# Questions at the Interface: A Minibinder Meets a MerR-Family Regulator

The target is a MerR family transcriptional regulator from Campylobacterales; the sequence shown may be one domain of it.

Target sequence: MALIDLNKPIIPLSSVAQMLSAKLRTLRMYDEKGLLPVHEVGKKLYSINDLRTIAFVHYLVSFKKVNANGVRFVLEMLNEHLDKEQREILLLSVEELIKKVSPKEIDEEVENF

Starting binder sequence: MSKKELEEESDKLWKEFIELLLPLARRILKEYKEKGDIEKKKEFRRRFKEDMRDRADAIEEFEELEEELQ

Modelled complex:
Amino acid sequence: MALIDLNKPIIPLSSVAQMLSAKLRTLRMYDEKGLLPVHEVGKKLYSINDLRTIAFVHYLVSFKKVNANGVRFVLEMLNEHLDKEQREILLLSVEELIKKVSPKEIDEEVENF
Amino acid sequence: MSKKELEEESDKLWKEFIELLLPLARRILKEYKEKGDIEKKKEFRRRFKEDMRDRADAIEEFEELEEELQ
């Protein structure tokens, strides 16, 4: 979008939670474990492109029960080694799946994370 | 969408993800072998096997990849 920089960190975590149909508490737990993108010290704002990464984290934890160290490992591999176009395709597929999932079911799985 | 249908879509997505992940792992492990970075190779194997636990299918395919690179 010419009017919106997809990398500009302007979205608060509560809005990210609404966009992903996830509980804010769940995303705060990801943040406490160091799984969310960080752009500025002391500010917890996210870009539209960060939403895609956060959705993938949510999928890995809630559906596939990957532990925090495993999530970091996967994100490192994707960021450092995966072709940019393949990364976008994967993240879009994850976003579509997450939009279909009941928040109640996901949050129950994450409580034991 | 039913819980069963959602699990099937989740498993399909996981399979697509693993198909992308294994070629990356092959490249990384090959680089470590060529450089003689034994400790990095061991740590990469540990992270794949232990930190992605409860994913036996991914671990089995990764172990087959490791055998090819021996």

Structures and binding outcomes alike are computed here; none has been measured in an experiment.

## The first helix, from K100 to the F56 side

Is E9I, a mutation on the binder's first helix, harmful or helpful to the template, meaning the best design so far and here the starting design? Harmful, by the prediction, and plainly so; the template stays as it was. In the template, the binder's E9 forms a salt bridge with the target's K100. I9 has only slight contact with L97, K100 and V101. The likely reason is that isoleucine carries no charge to pair with the lysine. Elsewhere, the backbone of S10 gains a hydrogen bond to K64 and L20 settles against L90, yet the prediction still falls.

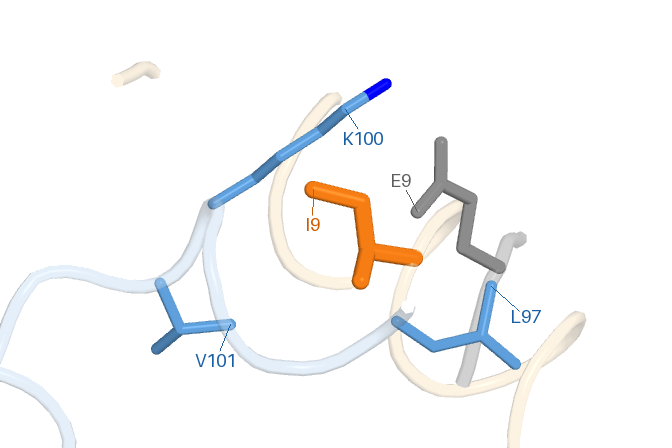
E9I in close-up, with the old side chain in gray, the new one in orange and the target's L97, K100 and V101 in blue. Each close-up shows one of several predicted models, with close polar atoms joined by dashes; some don't hold up in repeat predictions, and the text doesn't count them.

Does S10G, one position along the same helix, undermine what the template already does well against the target? Yes, the model expects it to, by a clear margin, so S10 is kept. The binder's S10 makes a hydrogen bond to the target's K64, and its backbone makes another to Y59. G10 keeps neither and only grazes Y59, F63, K64 and L97. Binder residue M1 also loses its contact with K100. Glycine has no side chain to hydrogen bond with, which probably accounts for part of the loss.

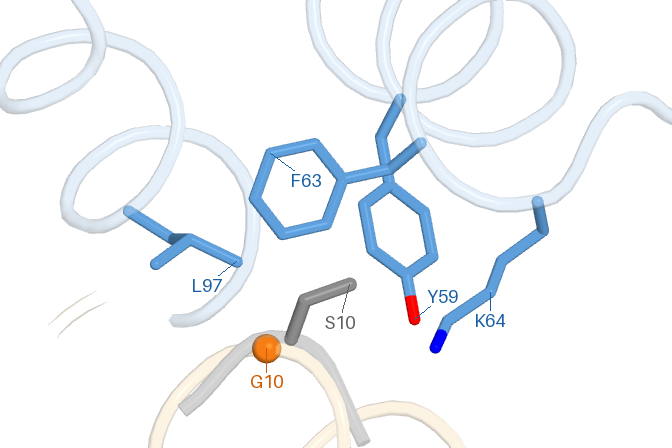
S10G in close-up, with the target's Y59, F63, K64 and L97.

Would F17W, further along the first helix, leave predicted binding increased, decreased or unchanged? Decreased, and by a large amount, so the template keeps its phenylalanine. There, the binder's F17 sits among the target's F56, V74, L78 and L90, a wholly hydrophobic setting. With W17 the model finds no binding arrangement it can trust, so there are no new contacts to read. Tryptophan is also hydrophobic and aromatic, so its extra bulk is the likelier problem, though this is an inference.

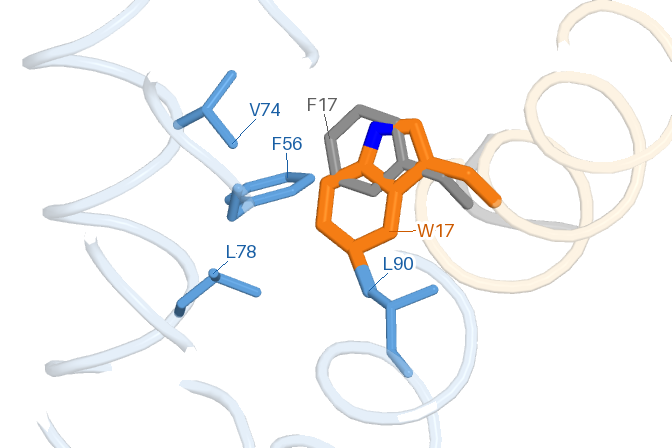
F17W in close-up, with the target's F56, V74, L78 and L90.

## The second helix, over F73 and N69

Does R47Y, on the binder's second helix, reduce binding to the target? Yes, the prediction has it reduced severely, and the mutation is not carried forward. The binder's R47 does two jobs in the template: it lies against the target's F73 and forms a salt bridge with E76. For Y47 the model reaches no dependable pose, so its contacts cannot be described. Tyrosine could offer an aromatic surface to F73 but no positive charge to E76, which may be part of the cost.

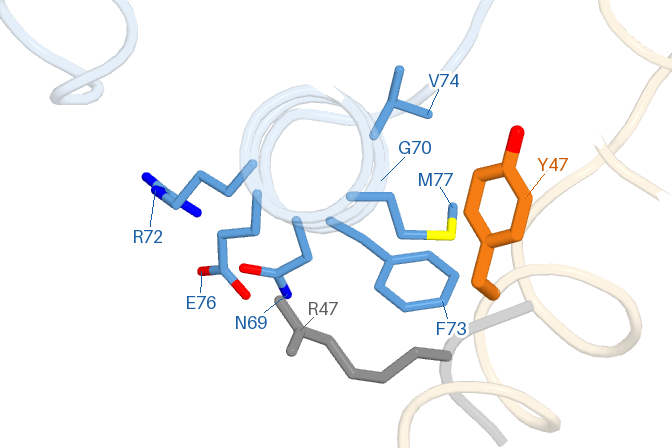
R47Y laid onto the earlier design's pose, with the target's N69, G70, R72, F73, V74, E76 and M77.

If R47Q were the only difference from the template, would binding remain the same? No, it would be expected to decrease, plainly though not drastically, and R47 stays. Q47 still rests against the target's F73, but the salt bridge with E76 is gone. Glutamine is polar but uncharged, so the missing charge is a reasonable explanation. The binder's R55, in a nearby loop, also loses its contact with K64, and the trial cannot separate that change from the direct one.

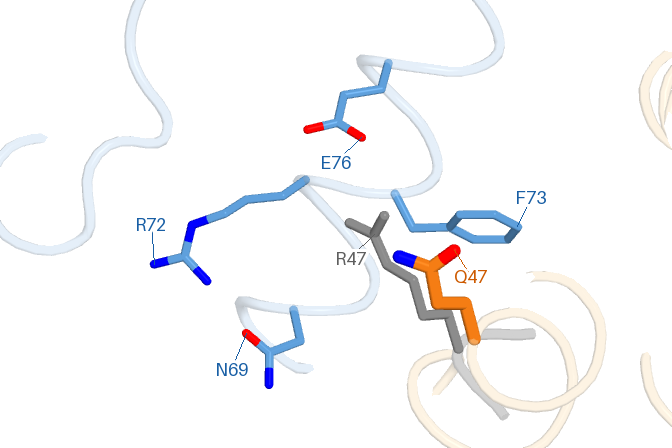
R47Q in close-up, with the target's N69, R72, F73 and E76.

Does the F48R variant, altered right beside R47, show enhanced affinity over the template? No, its predicted affinity is greatly diminished, and F48 remains. In the template this phenylalanine lies against the target's F73, one aromatic side chain meeting another. With R48, the model no longer gives a pose firm enough to interpret. The likely reason is that a charged arginine is a poor substitute for a hydrophobic ring at this spot.

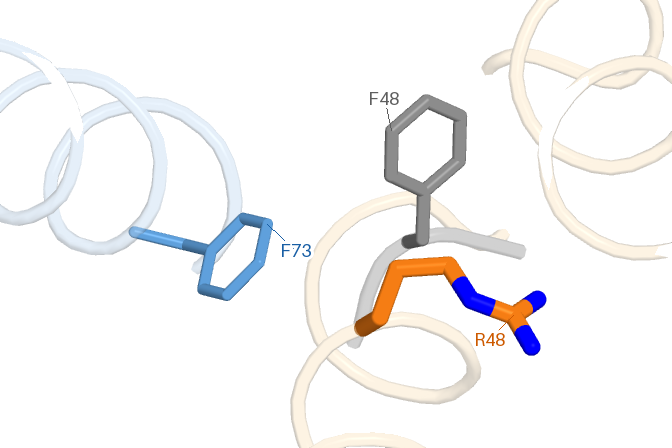
F48R in close-up, with the target's F73.

Is D51E, lower on the second helix, harmful or helpful? Harmful, according to the prediction, and clearly so; the template does not change. This is a surprise on contacts alone. The binder's D51 touches the target's N69, while E51 touches N69, G70 and F73, and its side chain hydrogen bonds to the backbone of G70. R55 also gains a hydrogen bond to the backbone of K64 and sheds an unfavorable closeness to that lysine's like charge. Against this, S10 loses its hydrogen bond to K64. The contacts do not explain the result.

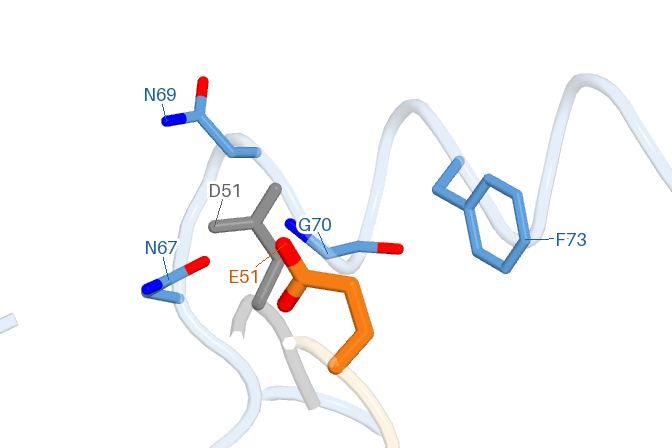
D51E in close-up, with the target's N67, N69, G70 and F73.

## K64, and the second helix once more

Does D11T, back on the first helix, undermine what the template already does well against the target? Yes, the model predicts that it does, to a plain degree, and D11 is retained. The binder's D11 forms a salt bridge with the target's K64; T11 merely brushes that lysine. Threonine is neutral, so the loss of opposite charges is the natural inference. Binder residue L20 picks up contacts with L82 and L90, but these do not rescue the prediction.

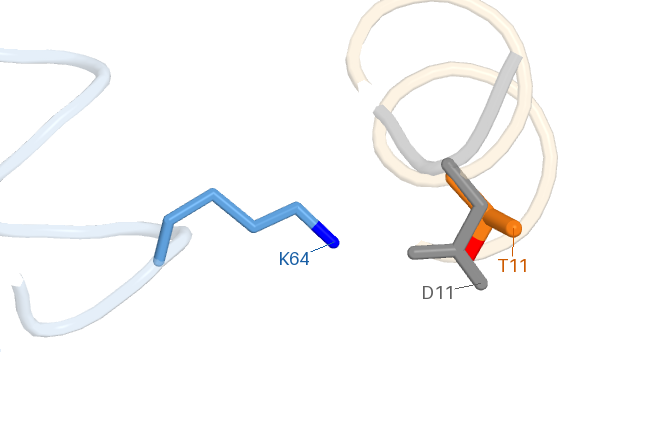
D11T in close-up, with the target's K64.

How would R47K, which keeps a positive charge on the second helix, affect binding: increased, decreased or unchanged? Decreased, and heavily, in the model's estimate; the template still carries arginine. R47 both covers the target's F73 and pairs with E76. Lysine could in principle do the pairing, yet the model arrives at no reliable pose for K47. A positive charge alone therefore seems not to be enough here. The contacts do not show what else arginine supplies.

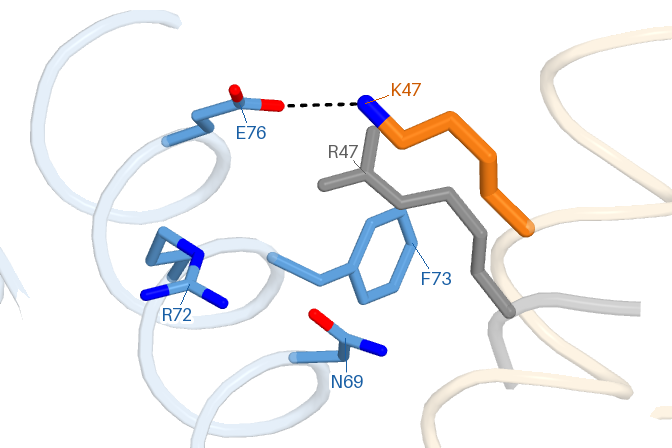
R47K in close-up, with the target's N69, R72, F73 and E76.

Does D51R reduce binding to the target? Yes, strongly, by the prediction, and D51 stays in place. The template's aspartate is a small, negatively charged side chain resting against the target's N69. R51 is longer and positively charged, and the model offers no trustworthy pose for it. Reversing the charge may hurt, but D51E kept the charge and also fell, so size could matter too.

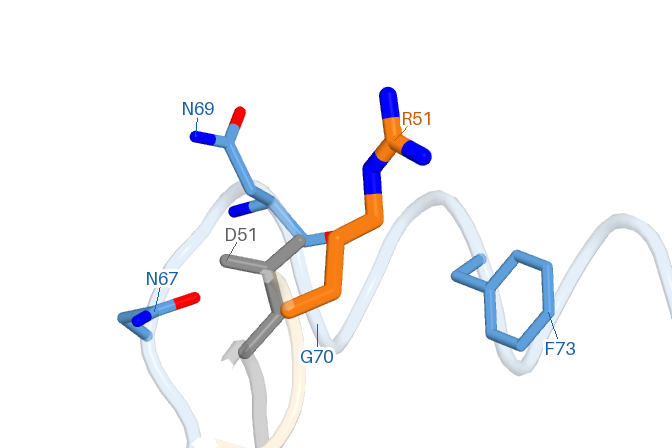
D51R in close-up, with the target's N67, N69, G70 and F73.

## From the S93 side to the third helix

If E16K, on the first helix, were the only difference from the template, would binding remain the same? No, it would be expected to increase, by a plain margin, and E16K joins the template. The binder's E16 has no lasting contact with the target, and K16 makes only a faint one with S93. Elsewhere, L20 gains contact with L82, while R55 moves out of contact with K64, whose like charge it had been facing. Perhaps a positive charge suits this part of the target better than a negative one, but the contacts are too thin to settle it.

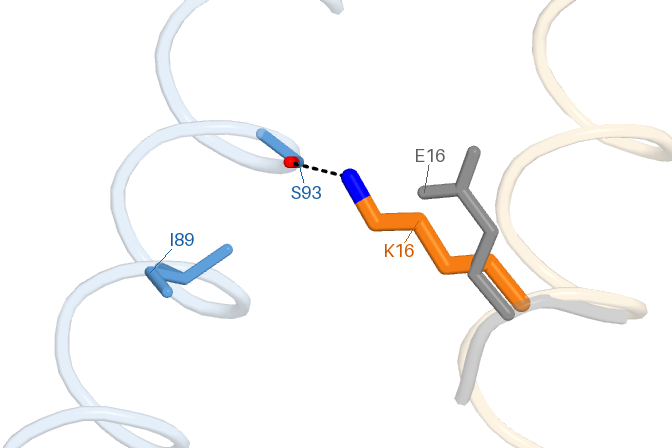
E16K in close-up, with the target's I89 and S93.

Does the F62R variant, altered on the binder's third helix, show enhanced affinity over the template, which now carries E16K? No, its predicted affinity is comparable, and the mutation is not adopted. Neither the binder's F62 nor R62 holds a steady contact with the target. That probably explains why so drastic a change, from hydrophobic ring to positive charge, makes so little difference. The one new contact is elsewhere, between the binder's L6 and the target's L97.

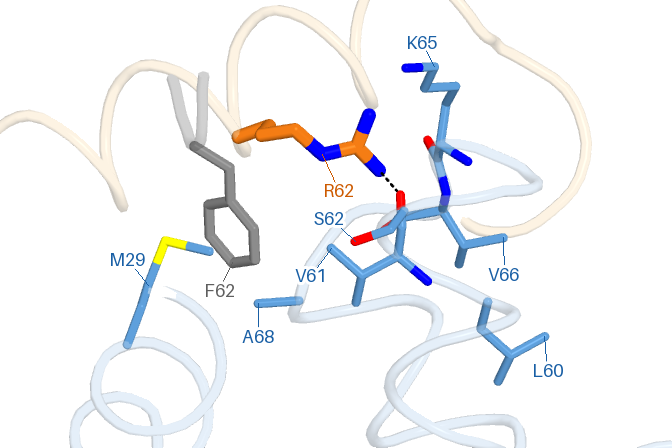
F62R in close-up, with the target's M29, L60, V61, S62, K65, V66 and A68.

Is L24A, on the first helix, harmful or helpful? Helpful, the prediction says, and plainly so; the template now carries E16K/L24A. The binder's L24 reaches the target's M77, H81 and L82, whereas the smaller A24 keeps only H81. L13 also loses contact with L97, and L20 with L82. A new salt bridge forms between the binder's K3 and the target's E109, well away from the mutation. On balance the contacts do not explain the gain, although a smaller side chain may relieve crowding.

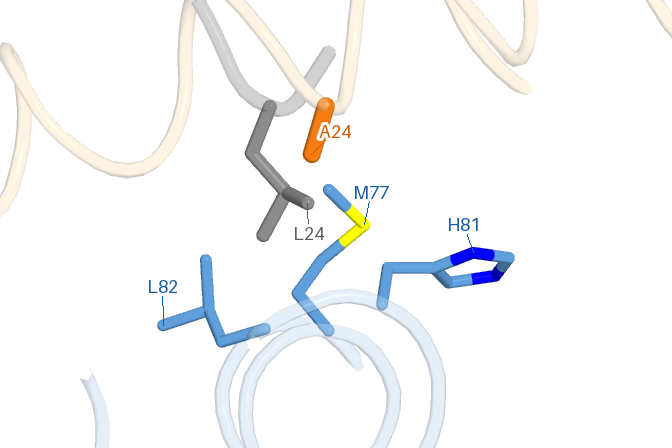
L24A in close-up, with the target's M77, H81 and L82.

## The second helix, around F73 and E76

Does M52F, on the second helix, undermine what the template already does well against the target? No, it is predicted to keep pace, with binding about the same, and the template is left alone. The binder's M52 lies against the target's F73 and V74; F52 keeps V74 but not F73. L13 regains L97, while K3 loses its salt bridge with E109 and R55 again sits near the like charge of K64. Both side chains are hydrophobic, which may be why the exchange costs so little.

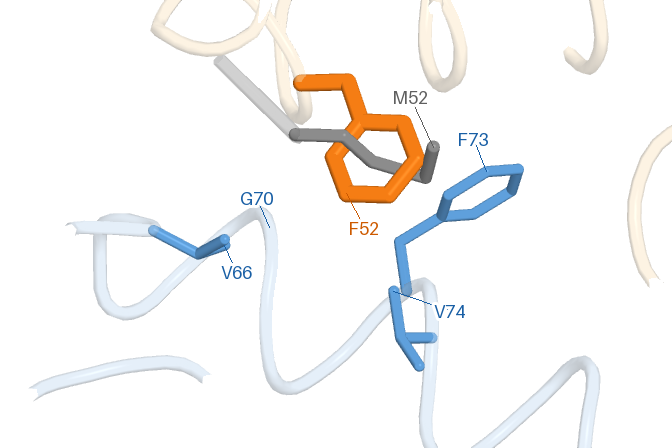
M52F in close-up, with the target's V66, G70, F73 and V74.

Would R47W leave predicted binding increased, decreased or unchanged? Decreased, by a wide margin, and arginine is kept. W47 covers more of the target than R47 does, lying against G70, F73, V74 and M77. A24 also reaches M77, E31 hydrogen bonds to H81, and Y32 hydrogen bonds to E76. But R47's salt bridge with E76 disappears, F48 and M52 both come away from F73, and D51 leaves N69. The bulky ring may be displacing its neighbors on the binder, so its added contact comes at their expense.

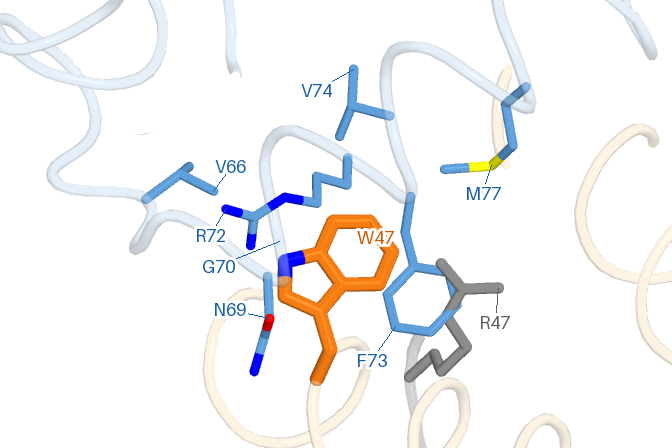
R47W in close-up, with the target's V66, N69, G70, R72, F73, V74 and M77.

Does R47D reduce binding to the target? Yes, very strongly in the prediction, and the template is unchanged. Where R47 pairs with the target's E76, aspartate would bring a second negative charge, and like charges repel. That is a plausible reason for the fall, but the model gives no dependable pose for D47, so its actual surroundings cannot be checked.

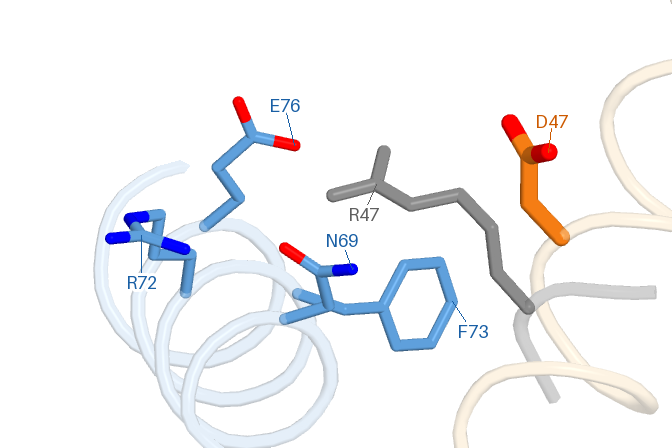
R47D in close-up, with the target's N69, R72, F73 and E76.

If F44Q, also on the second helix, were the only difference from the template, would binding remain the same? No, it would be expected to decrease greatly, so F44 stays. The binder's F44 sits against the target's F73 and M77, both hydrophobic. Q44 leaves the model without a credible pose. A polar side chain is probably a poor match for that greasy pair.

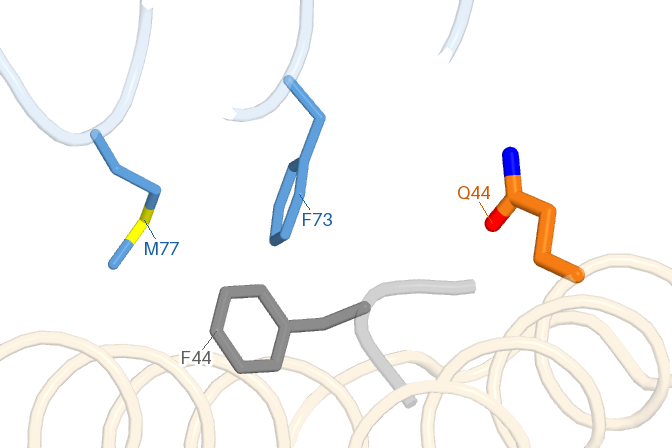
F44Q laid onto the earlier design's pose, with the target's F73 and M77.

Does the R47L variant show enhanced affinity over the template? No, its predicted affinity is far lower, and R47 is kept. L47 still lies against the target's F73 but has no charge to offer E76. The binder's D51 gains contact with N67, including a hydrogen bond, while R55 comes close to the like charge of K64. Losing the salt bridge is the simplest explanation, though it may not be the whole one.

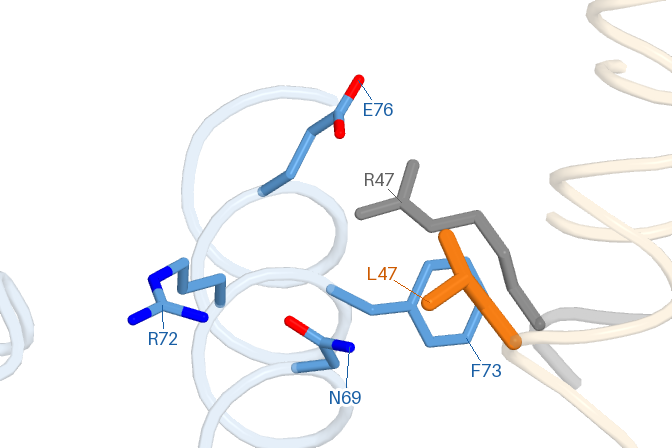
R47L in close-up, with the target's N69, R72, F73 and E76.

## The first helix, near Q86 and L90

Is L20Y, on the first helix, harmful or helpful? Helpful, by the prediction, and clearly so; the mutation is carried forward. The binder's L20 rests on the target's Q86 alone, while Y20 reaches L82, Q86, I89 and L90. The larger aromatic side chain probably covers more of this mostly hydrophobic patch. Other contacts appear as well: K16 touches L90, the backbones of D51 and G70 hydrogen bond to each other, and R55 hydrogen bonds to the backbone of K64.

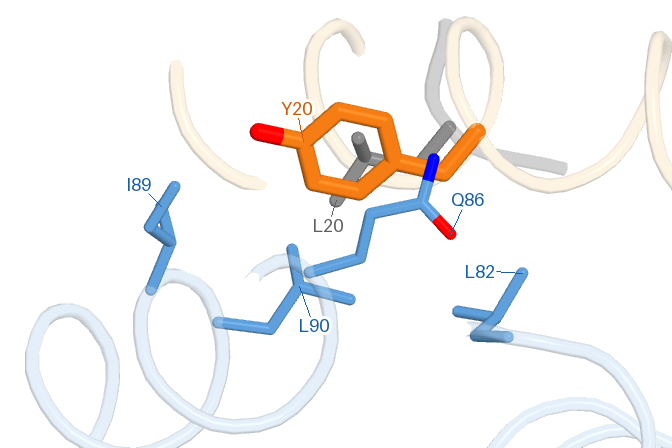
L20Y in close-up, with the target's L82, Q86, I89 and L90.

The best design overall is therefore the starting binder with E16K/L24A/L20Y, predicted to bind far better than the start.

Final binder sequence: MSKKELEEESDKLWKKFIEYLLPAARRILKEYKEKGDIEKKKEFRRRFKEDMRDRADAIEEFEELEEELQ

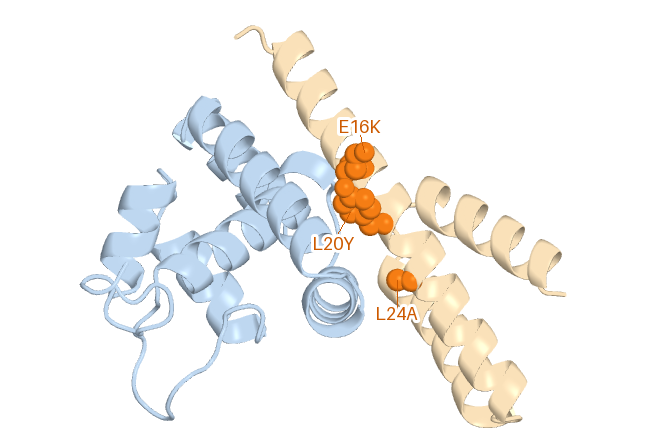
The whole final complex, with the target in pale blue, the binder in pale orange and the side chains that differ from the start as orange spheres.

## What this target wants from a binder

Which positions carry the interface? The predictions favor two binder helices working together. On the second, F44 and F48 meet the target's F73, and replacing either with a polar or charged residue is predicted to be very costly. R47 is the most demanding position: it pairs with E76 while lying against F73, and every replacement tried lowers the prediction. Glutamine does the least damage, while lysine, leucine, tyrosine, tryptophan and aspartate all do far more. Neither charge nor contact with F73 is sufficient alone.

What does the first helix need? Negative side chains at E9 and D11, facing the target's K100 and K64, are favored over the neutral ones tried. Serine is favored over glycine at position 10, and phenylalanine over tryptophan at 17. Near L82, Q86, I89 and L90, tyrosine at position 20 is favored over leucine.

Where is there room to change? Position 52 tolerates methionine or phenylalanine, and position 62, which has no steady contact, accepts arginine without much effect. Lysine at 16 and alanine at 24 are favored, but the contacts explain neither well.

What should be avoided? The predictions speak against uncharged residues opposite K64 and K100, polar or charged ones in place of the phenylalanines over F73, and any of the substitutes tried at R47. They also favor leaving D51 alone, since both a longer acid and a positive charge score worse there. More contact is not a reliable guide: D51E and R47W both gain some and are still predicted to bind less well.